How do you grip a patch of protein that is part greasy and part polar? This site, on a YdhG-like domain-containing protein from Devosia, has a bulky tryptophan in a loop, with lysines, an arginine and several hydroxyl-bearing side chains nearby. A binder has to cover nonpolar surface without stranding the polar groups around it. Every structure and outcome here is a computed prediction, and nothing has been measured in the lab.

The target: MKQPVATVLASHSKEMQSQLQDLRRTILAVASETDGVGTLEETLKWGQVSYLTTETGSGTTVRIDQDKKSGKAALYVSCKSNLLERYRALYPDSFAYEGDRAVIIGEQHDEAALRHVIAMALTYHLDKKKAR

The starting design, an 81-residue minibinder: QEYYKKIKKYKKYAKKIQNFPPEFFEEALKRLGNIDLNEFISIFDNEESDEPYSEESLKIMDEFVKLLEEDPEFLKKYENQ

A model of the two together, with the target as the first chain:
Amino acid sequence: MKQPVATVLASHSKEMQSQLQDLRRTILAVASETDGVGTLEETLKWGQVSYLTTETGSGTTVRIDQDKKSGKAALYVSCKSNLLERYRALYPDSFAYEGDRAVIIGEQHDEAALRHVIAMALTYHLDKKKAR
Amino acid sequence: QEYYKKIKKYKKYAKKIQNFPPEFFEEALKRLGNIDLNEFISIFDNEESDEPYSEESLKIMDEFVKLLEEDPEFLKKYENQ
């Protein structure tokens, strides 16, 4: 983990750091388990911890942060990718959603649903190519 | 035509600043009236859509570009990191 990413994660409360580290581990695990994703670039974009499919171009950027409105850990995806629309259809009861960009992750959450929504983001462009 | 020139300019700034440290965005968003970071990102990181920007989004983009152009030392402080 790069120092700027570590610094941002450490700026949170102990409880939030633990939840964001769990999200980080899940994102990296899903990437390693999913064909065509490759090694993610972990960096700061817009001052926020971000995961990019730079090596392969397979998906869209995934970001993690504490959501200021809810105070909970959140997963952020591109608001123009239609991903949240699909997430709401697939998992109406697994997460709270804010607008067209935020998946609100509680301390207790559906781990299988979380892994699937992450995979969908990380393969977003691959999935568009296959659907053609 | 003037719309597309504006968007090209906004995307040029977005590309330049996206890797800047958190301190840059903390200060910039404060100057813009404490706009939420995720809302700011959804405006400037809009690679997945062909839809026109809303008037509200264009106003925020204009205000941000104006902020950078009126205080070039602010941008310069972070460009050479």

At the outset, binder residues Ile17, Gln18, Phe25, Phe40, Ile41, Phe44 and Asp45 gather around target Trp46. All mutations are in the binder, and each mutant is built from, and compared with, the best design so far: the baseline.

Q: Do p.Phe20Met and p.Glu48Leu compromise binding relative to the baseline?

A: No, the mutant is predicted to match it, so the baseline stays. Loop position 20 only grazes target Gly47 either way. On the binder's strand, Glu48 gives up a hydrogen bond to target His125, while leucine rests against target Thr60, Ser78, Lys80, Ser81 and Tyr124. Binder Glu47 also gains hydrogen bonds to target Thr60 and Thr61. The contacts don't explain why this brings no net gain.

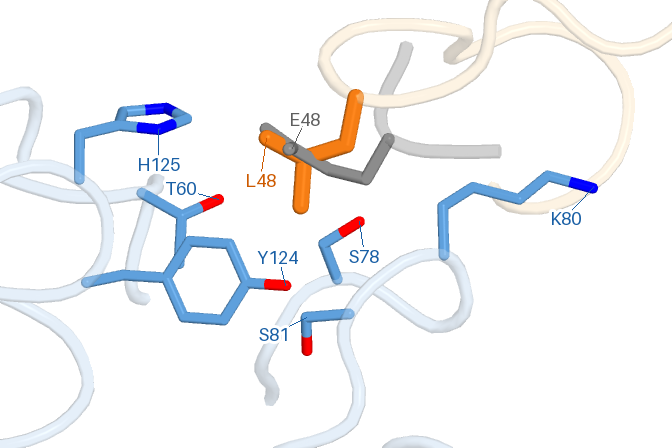
The p.Glu48Leu mutation, old side chain in gray and new in orange, with target residues including Lys80, Tyr124 and His125 in blue. Dashes in these pictures mark polar contacts in a single prediction; some don't hold up in repeat predictions, and the text doesn't count them.

Q: Verdict on p.Phe25Ile, p.Leu37His, p.Glu39Asp and p.Asp45Glu?

A: Strongly detrimental in the prediction, which can no longer place the binder reliably. In the baseline, Phe25 covers target Trp46 and Gly47, Leu37 leans on target Gln48, and Asp45 touches target Trp46 while pairing with target Arg63. Only Glu39 lacks a steady partner. Any of the disturbed contacts could be responsible.

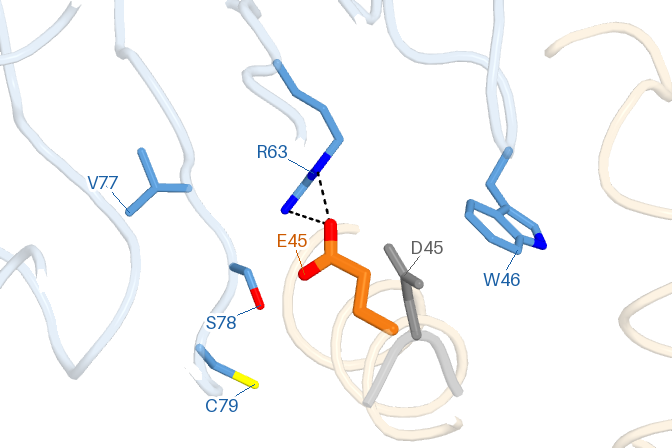
The p.Asp45Glu mutation near target Trp46 and Arg63.

Q: Are p.Glu39Phe and p.Glu48Val expected to increase affinity?

A: No; no real change is expected, and neither is kept. Phe39 merely brushes target Arg101. Val48 exchanges the hydrogen bond to target His125 for contact with target Lys80, and binder Asn19 finds the backbone of target Leu44. These small gains and losses may cancel.

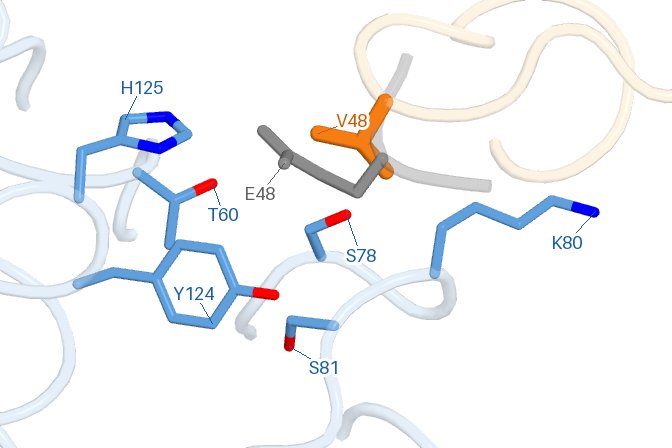
The p.Glu48Val mutation beside target Lys80 and His125.

Q: Do p.Leu37Glu, p.Ser42Asp, p.Asn46Ser and p.Glu48Leu compromise binding?

A: Yes, severely, according to the prediction. Asp42 forms a salt bridge with target Arg101, and Ser46 meets target Lys80. Glu37 trades contact with target Gln48 for a salt bridge to target Lys68, but sits near the like charge of target Asp65. Leu48 finds no steady partner this time. Binder Phe40 also leaves target Trp46, and binder Asn38 stops packing against target Tyr76. The new ion pairs apparently cannot make up for the disruption.

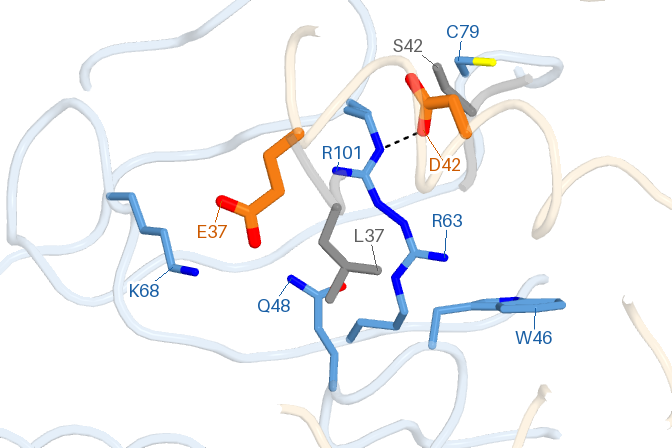
The p.Ser42Asp and p.Leu37Glu mutations with target Gln48, Lys68 and Arg101.

Q: Verdict on p.Ile17Met, p.Phe20Leu and p.Glu39Leu?

A: Beneficial in the prediction, and this mutant becomes the baseline. Met17, in the first helix, lies against target Trp46 as isoleucine did. Leu20 still just skims target Gly47, and position 39 stays out of steady contact. Binder Ala14 now reaches target Trp46, hinting at a snugger fit, but the contacts don't single out a cause.

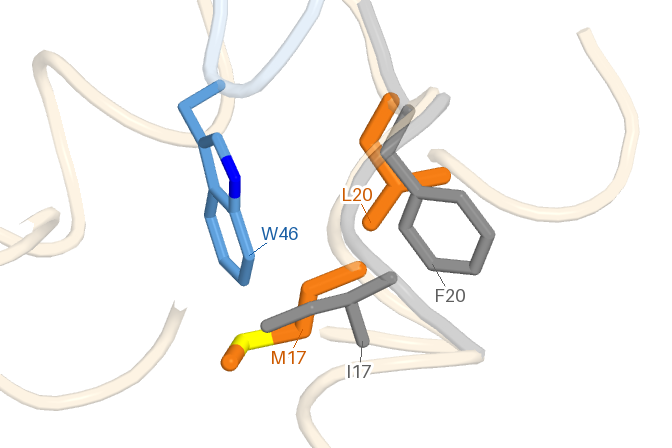
The p.Ile17Met and p.Phe20Leu mutations with target Trp46.

Q: Should p.Asn38Val, p.Ser42Tyr, p.Asp45Trp and p.Glu48Tyr increase affinity?

A: No; a large decrease is expected, with no dependable binding arrangement. In the baseline, Asn38 hydrogen-bonds to target Gln48 and Tyr76, which valine's side chain cannot do. Ser42 and Asp45 make backbone hydrogen bonds with target Lys80, Asp45 pairs with target Arg63, and Glu48 hardly reaches target His125. Large rings may crowd this polar stretch.

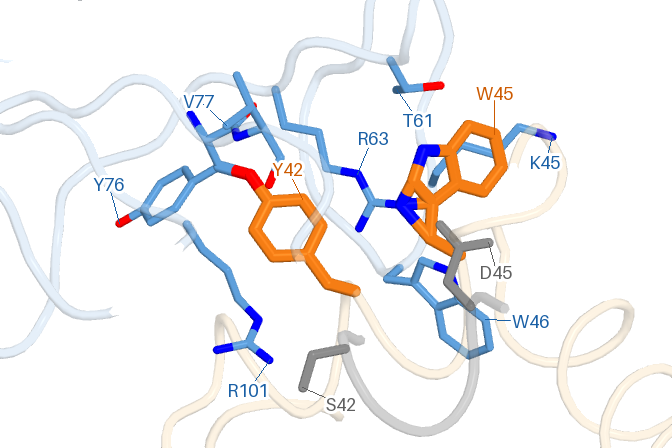
The p.Asp45Trp and p.Ser42Tyr mutations among target Trp46, Arg63 and Arg101.

Q: Do p.Lys6Arg, p.Ile7Leu, p.Glu27Tyr and p.Leu37Glu compromise binding?

A: Yes, predicted binding falls sharply and the binder's position becomes uncertain. Positions 6, 7 and 27 have no steady target contact, whereas Leu37, in the third helix, rests on target Gln48. Putting a charge there is the natural suspect, though the other mutations could affect the binder's fold.

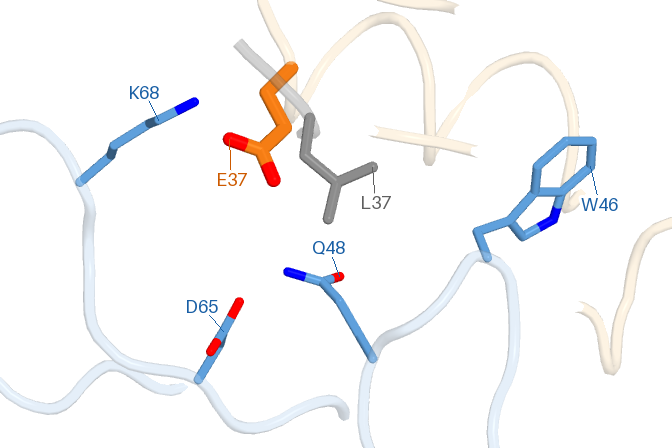
The p.Leu37Glu mutation near target Gln48, Asp65 and Lys68.

Q: Verdict on p.Gln18Glu and p.Glu48Leu?

A: Predicted to be beneficial, and both join the baseline. Glu18 keeps glutamine's packing and backbone hydrogen bond with target Trp46, and its negative charge adds a salt bridge to target Lys45. Leu48 swaps a faint contact with target His125 for packing against target Ser78, Lys80, Ser81 and Tyr124, although binder Ala14 slips away from target Trp46. Leu48 has appeared before without a gain, so the salt bridge or the combination may be what counts.

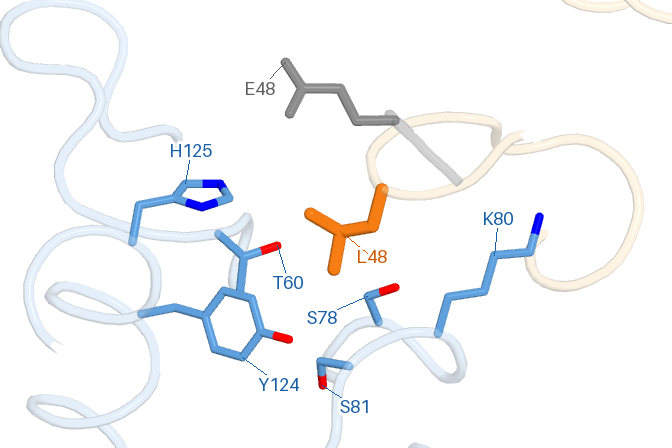
The p.Glu48Leu mutation with target Ser78, Lys80, Ser81 and Tyr124.

Q: Are p.Ala14Val, p.Met17Ile, p.Glu26Val and p.Asn38Glu expected to increase affinity?

A: Yes, an increase is expected, and all are carried forward. Val14 packs against target Trp46, which the smaller alanine only grazed. The restored Ile17 stays on that ring, and position 26 remains without a steady partner. Glu38 gives up asparagine's hydrogen bonds but packs against target Tyr76 and Arg101, forming a salt bridge with the arginine. Both fuller coverage of the tryptophan and the new ion pair plausibly help.

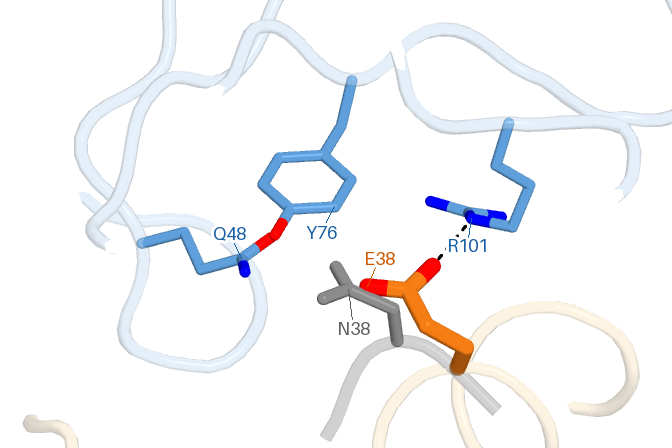
The p.Asn38Glu mutation with target Gln48, Tyr76 and Arg101.

Q: Do p.Glu18Met, p.Ile41Ala and p.Ser42Gly compromise binding?

A: Yes, heavily in the prediction, which yields no trustworthy complex. Methionine cannot keep Glu18's salt bridge to target Lys45, and alanine is probably too short to replace Ile41 against target Trp46 and Arg101. Ser42 touches the target only lightly, but glycine could loosen its helix.

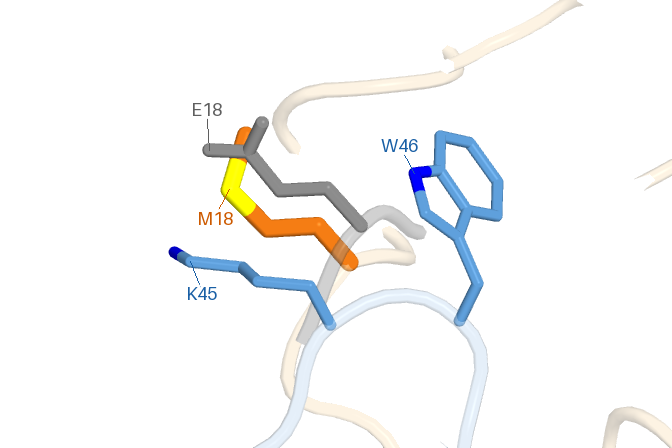
The p.Glu18Met mutation beside target Lys45 and Trp46.

Q: Verdict on p.Pro22Asp and p.Glu47Leu?

A: Highly detrimental in the prediction, with no settled placement. Pro22, in the second helix, fits against target Val8 and Gly47, an unpromising spot for a charge. Loop residue Glu47 hydrogen-bonds to target Thr60 and Thr61, including the latter's backbone, and leucine has no polar group to offer them. Either mismatch might suffice.

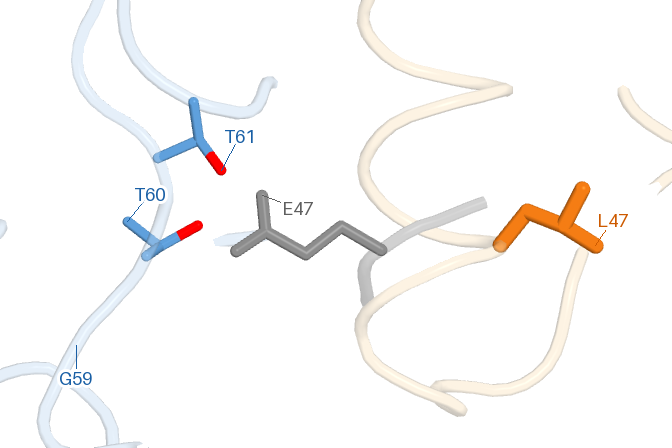
The p.Glu47Leu mutation near target Gly59, Thr60 and Thr61.

Q: Are p.Asn19Lys and p.Leu37Glu expected to increase affinity?

A: No; a steep decrease is expected, and the docking is unreliable. Asn19 hydrogen-bonds to the backbone of target Leu44. Lysine may overshoot that partner, and it brings positive charge near target Lys45. Glutamate again replaces the leucine that sits on target Gln48, so the blame can't be divided.

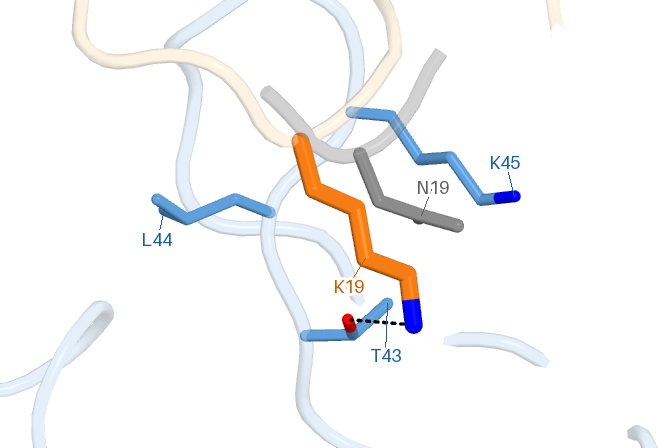
The p.Asn19Lys mutation with target Thr43, Leu44 and Lys45.

Q: Do p.Phe25Tyr, p.Asp45Asn and p.Glu47Lys compromise binding?

A: Yes, the predicted loss is large, leaving no credible bound structure. Tyrosine adds a hydroxyl to the ring covering target Trp46 and Gly47. Asparagine neutralizes Asp45, which contacts target Trp46 and Lys80, and lysine reverses the charge facing target Thr60 and Thr61. Losing negative charge beside a basic patch may contribute.

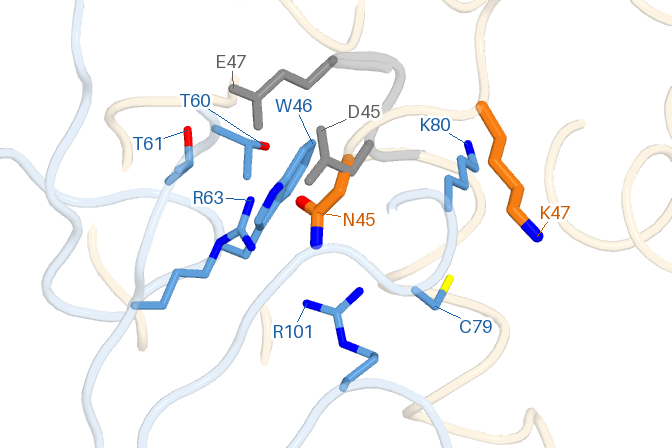
The p.Glu47Lys and p.Asp45Asn mutations, overlaid on the baseline's pose, with target Trp46, Thr60, Thr61 and Lys80.

Q: Verdict on p.Glu38Asn and p.Leu48Asp?

A: Detrimental in the prediction, so the baseline stands. Asn38 still touches target Arg101 but loses the salt bridge and the contact with target Tyr76. Asp48 hydrogen-bonds to target Thr60, Ser78 and His125, while keeping only target Lys80 from leucine's packing. Those bonds may not repay the cost of pulling a carboxylate out of water.

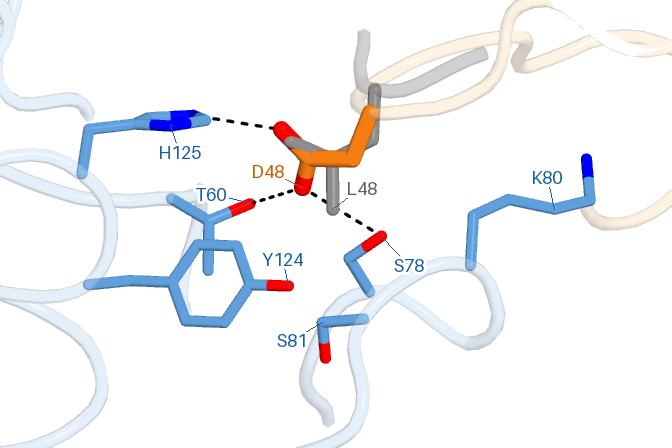
The p.Leu48Asp mutation with target Thr60, Ser78, Lys80 and His125.

Q: Should p.Phe25Tyr and p.Leu37Ala increase affinity?

A: No; a major decrease is expected, and the binder has no clear resting place. Tyr25 may push a hydroxyl into the close fit with target Trp46 and Gly47, while Ala37 probably falls short of target Gln48. Neither adds a charge, which suggests that shape or polarity matters at one or both positions.

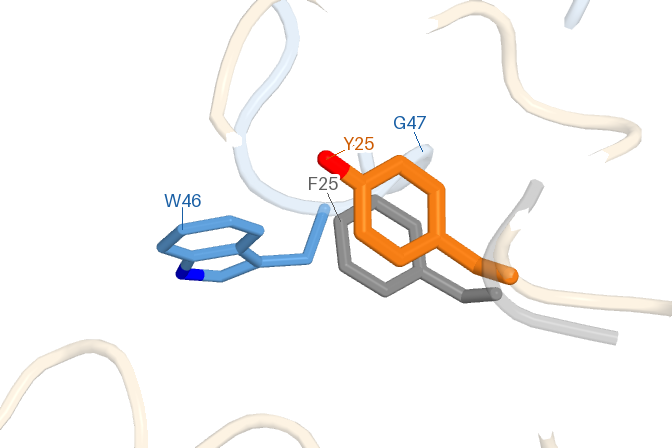
The p.Phe25Tyr mutation with target Trp46 and Gly47.

Q: Do p.Glu18Gln and p.Glu38Asn compromise binding?

A: Yes, predicted binding is far weaker. Gln18 keeps its hold on target Trp46 but offers target Lys45 only a hydrogen bond. Asn38 touches target Arg101 without pairing charges and leaves target Tyr76, and binder Glu47 loses its packing on target Thr60 and Thr61. With both acids replaced by amides, this is the clearest hint that the salt bridges matter, though it doesn't rank them.

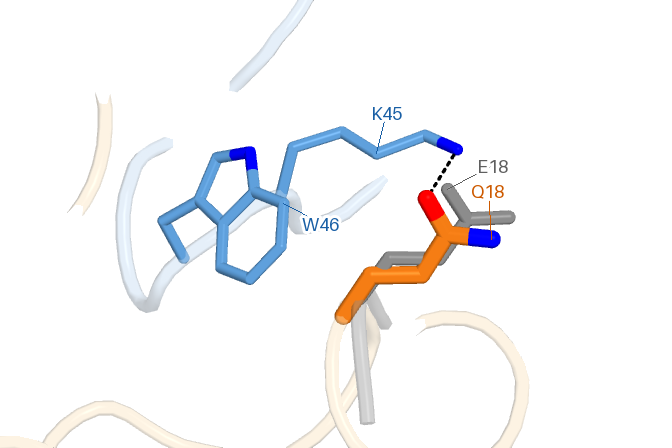
The p.Glu18Gln mutation next to target Lys45 and Trp46.

Q: Verdict on p.Pro22Gly, p.Phe25Ile, p.Phe44Met and p.Leu48Val?

A: Very detrimental in the prediction, with no convincing fit. Phe25 and Phe44 both lose the rings they press against target Trp46. Glycine removes the side chain that meets target Val8 and Gly47, and valine has less reach toward target Tyr124 and its neighbors. The combined loss of packing is a likely cause.

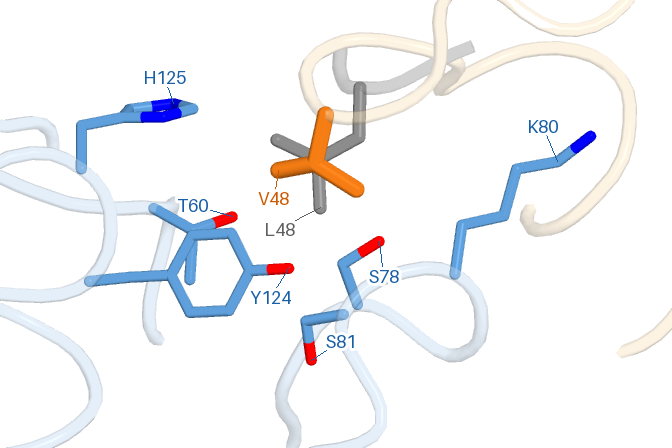
The p.Leu48Val mutation among target Ser78, Lys80 and Tyr124.

Q: Are p.Asn19Val, p.Phe25Trp, p.Ser42Lys and p.Asp45Asn expected to increase affinity?

A: No; a large decrease is expected, and the binding mode is unresolved. Valine's side chain cannot bond to the backbone of target Leu44, and Trp25 may be too big beside target Trp46. Lys42 adds positive charge near target Lys80 and Arg101 just as Asn45 removes a nearby negative one.

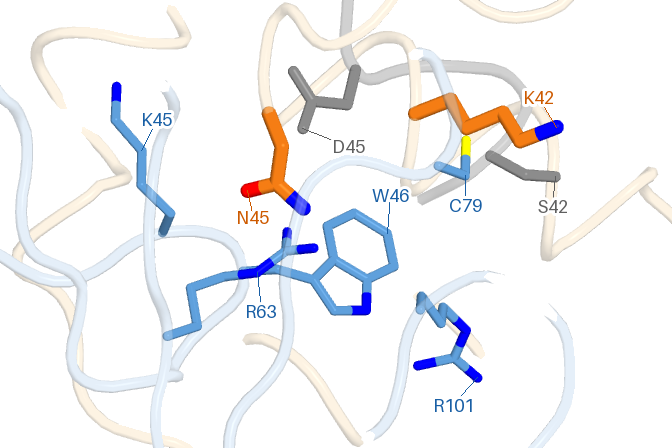
The p.Asp45Asn and p.Ser42Lys mutations with target Trp46, Arg63 and Arg101.

Q: Do p.Asn19Leu, p.Leu37Ser, p.Ser42Ile and p.Glu47Gln compromise binding?

A: Yes, greatly in the prediction, which again cannot position the binder with confidence. Leu19 lacks the amide that bonds to target Leu44, Ser37 offers target Gln48 less surface, and Ile42 adds bulk near target Cys79. Gln47 could still hydrogen-bond to target Thr60 and Thr61, though perhaps more weakly than glutamate. No single culprit stands out.

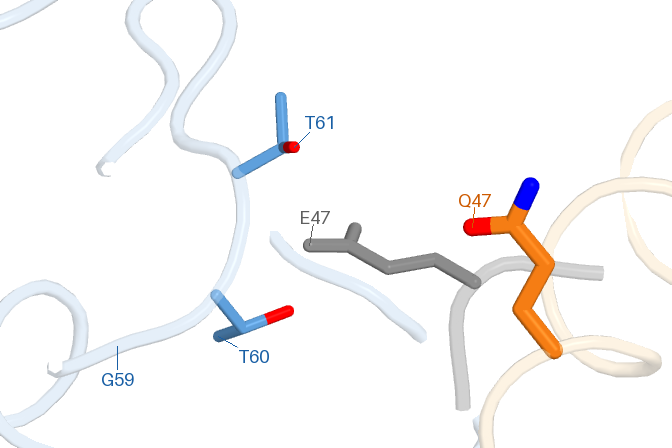
The p.Glu47Gln mutation, overlaid on the baseline's pose, with target Gly59, Thr60 and Thr61.

The best design overall is the mutant that brought in Val14 and Glu38. It differs from the start by p.Ala14Val, p.Gln18Glu, p.Phe20Leu, p.Glu26Val, p.Asn38Glu, p.Glu39Leu and p.Glu48Leu. It is predicted to bind far better, with a confidently modelled interface.

Its sequence: QEYYKKIKKYKKYVKKIENLPPEFFVEALKRLGNIDLELFISIFDNELSDEPYSEESLKIMDEFVKLLEEDPEFLKKYENQ

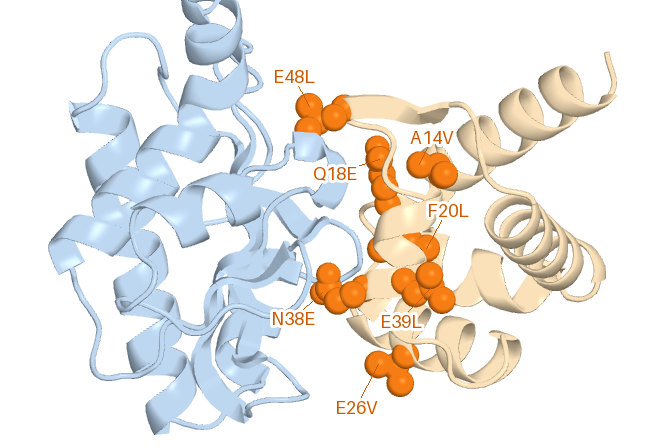
The final complex, target in pale blue and binder in pale orange, with side chains that differ from the start as orange spheres.

So what does this target want? The predictions favor a nonpolar cradle for target Trp46, built from binder Val14, Ile17, Phe25, Phe40, Ile41 and Phe44. Around it, they favor Pro22 against target Val8 and Gly47, Leu37 against target Gln48, and Leu48 in the patch by target Lys80 and Tyr124.

They also favor well-placed acids on the binder: Glu18 for target Lys45, Glu38 for target Arg101, Glu47 for target Thr60 and Thr61, and Asp45 beside target Trp46 and Lys80. Binder Asn19 supplies a small polar group for the backbone of target Leu44.

The predictions disfavor neutralizing those acids, trimming the cradle, or adding acid indiscriminately, as at binder position 37. Every mutant that replaces binder Asn19, Pro22, Phe25, Leu37 or Ser42 fares far worse. Since no mutation is tested alone, these preferences are inferences from combinations, and together they point to close packing around the tryptophan, with negative charges where the target offers a partner.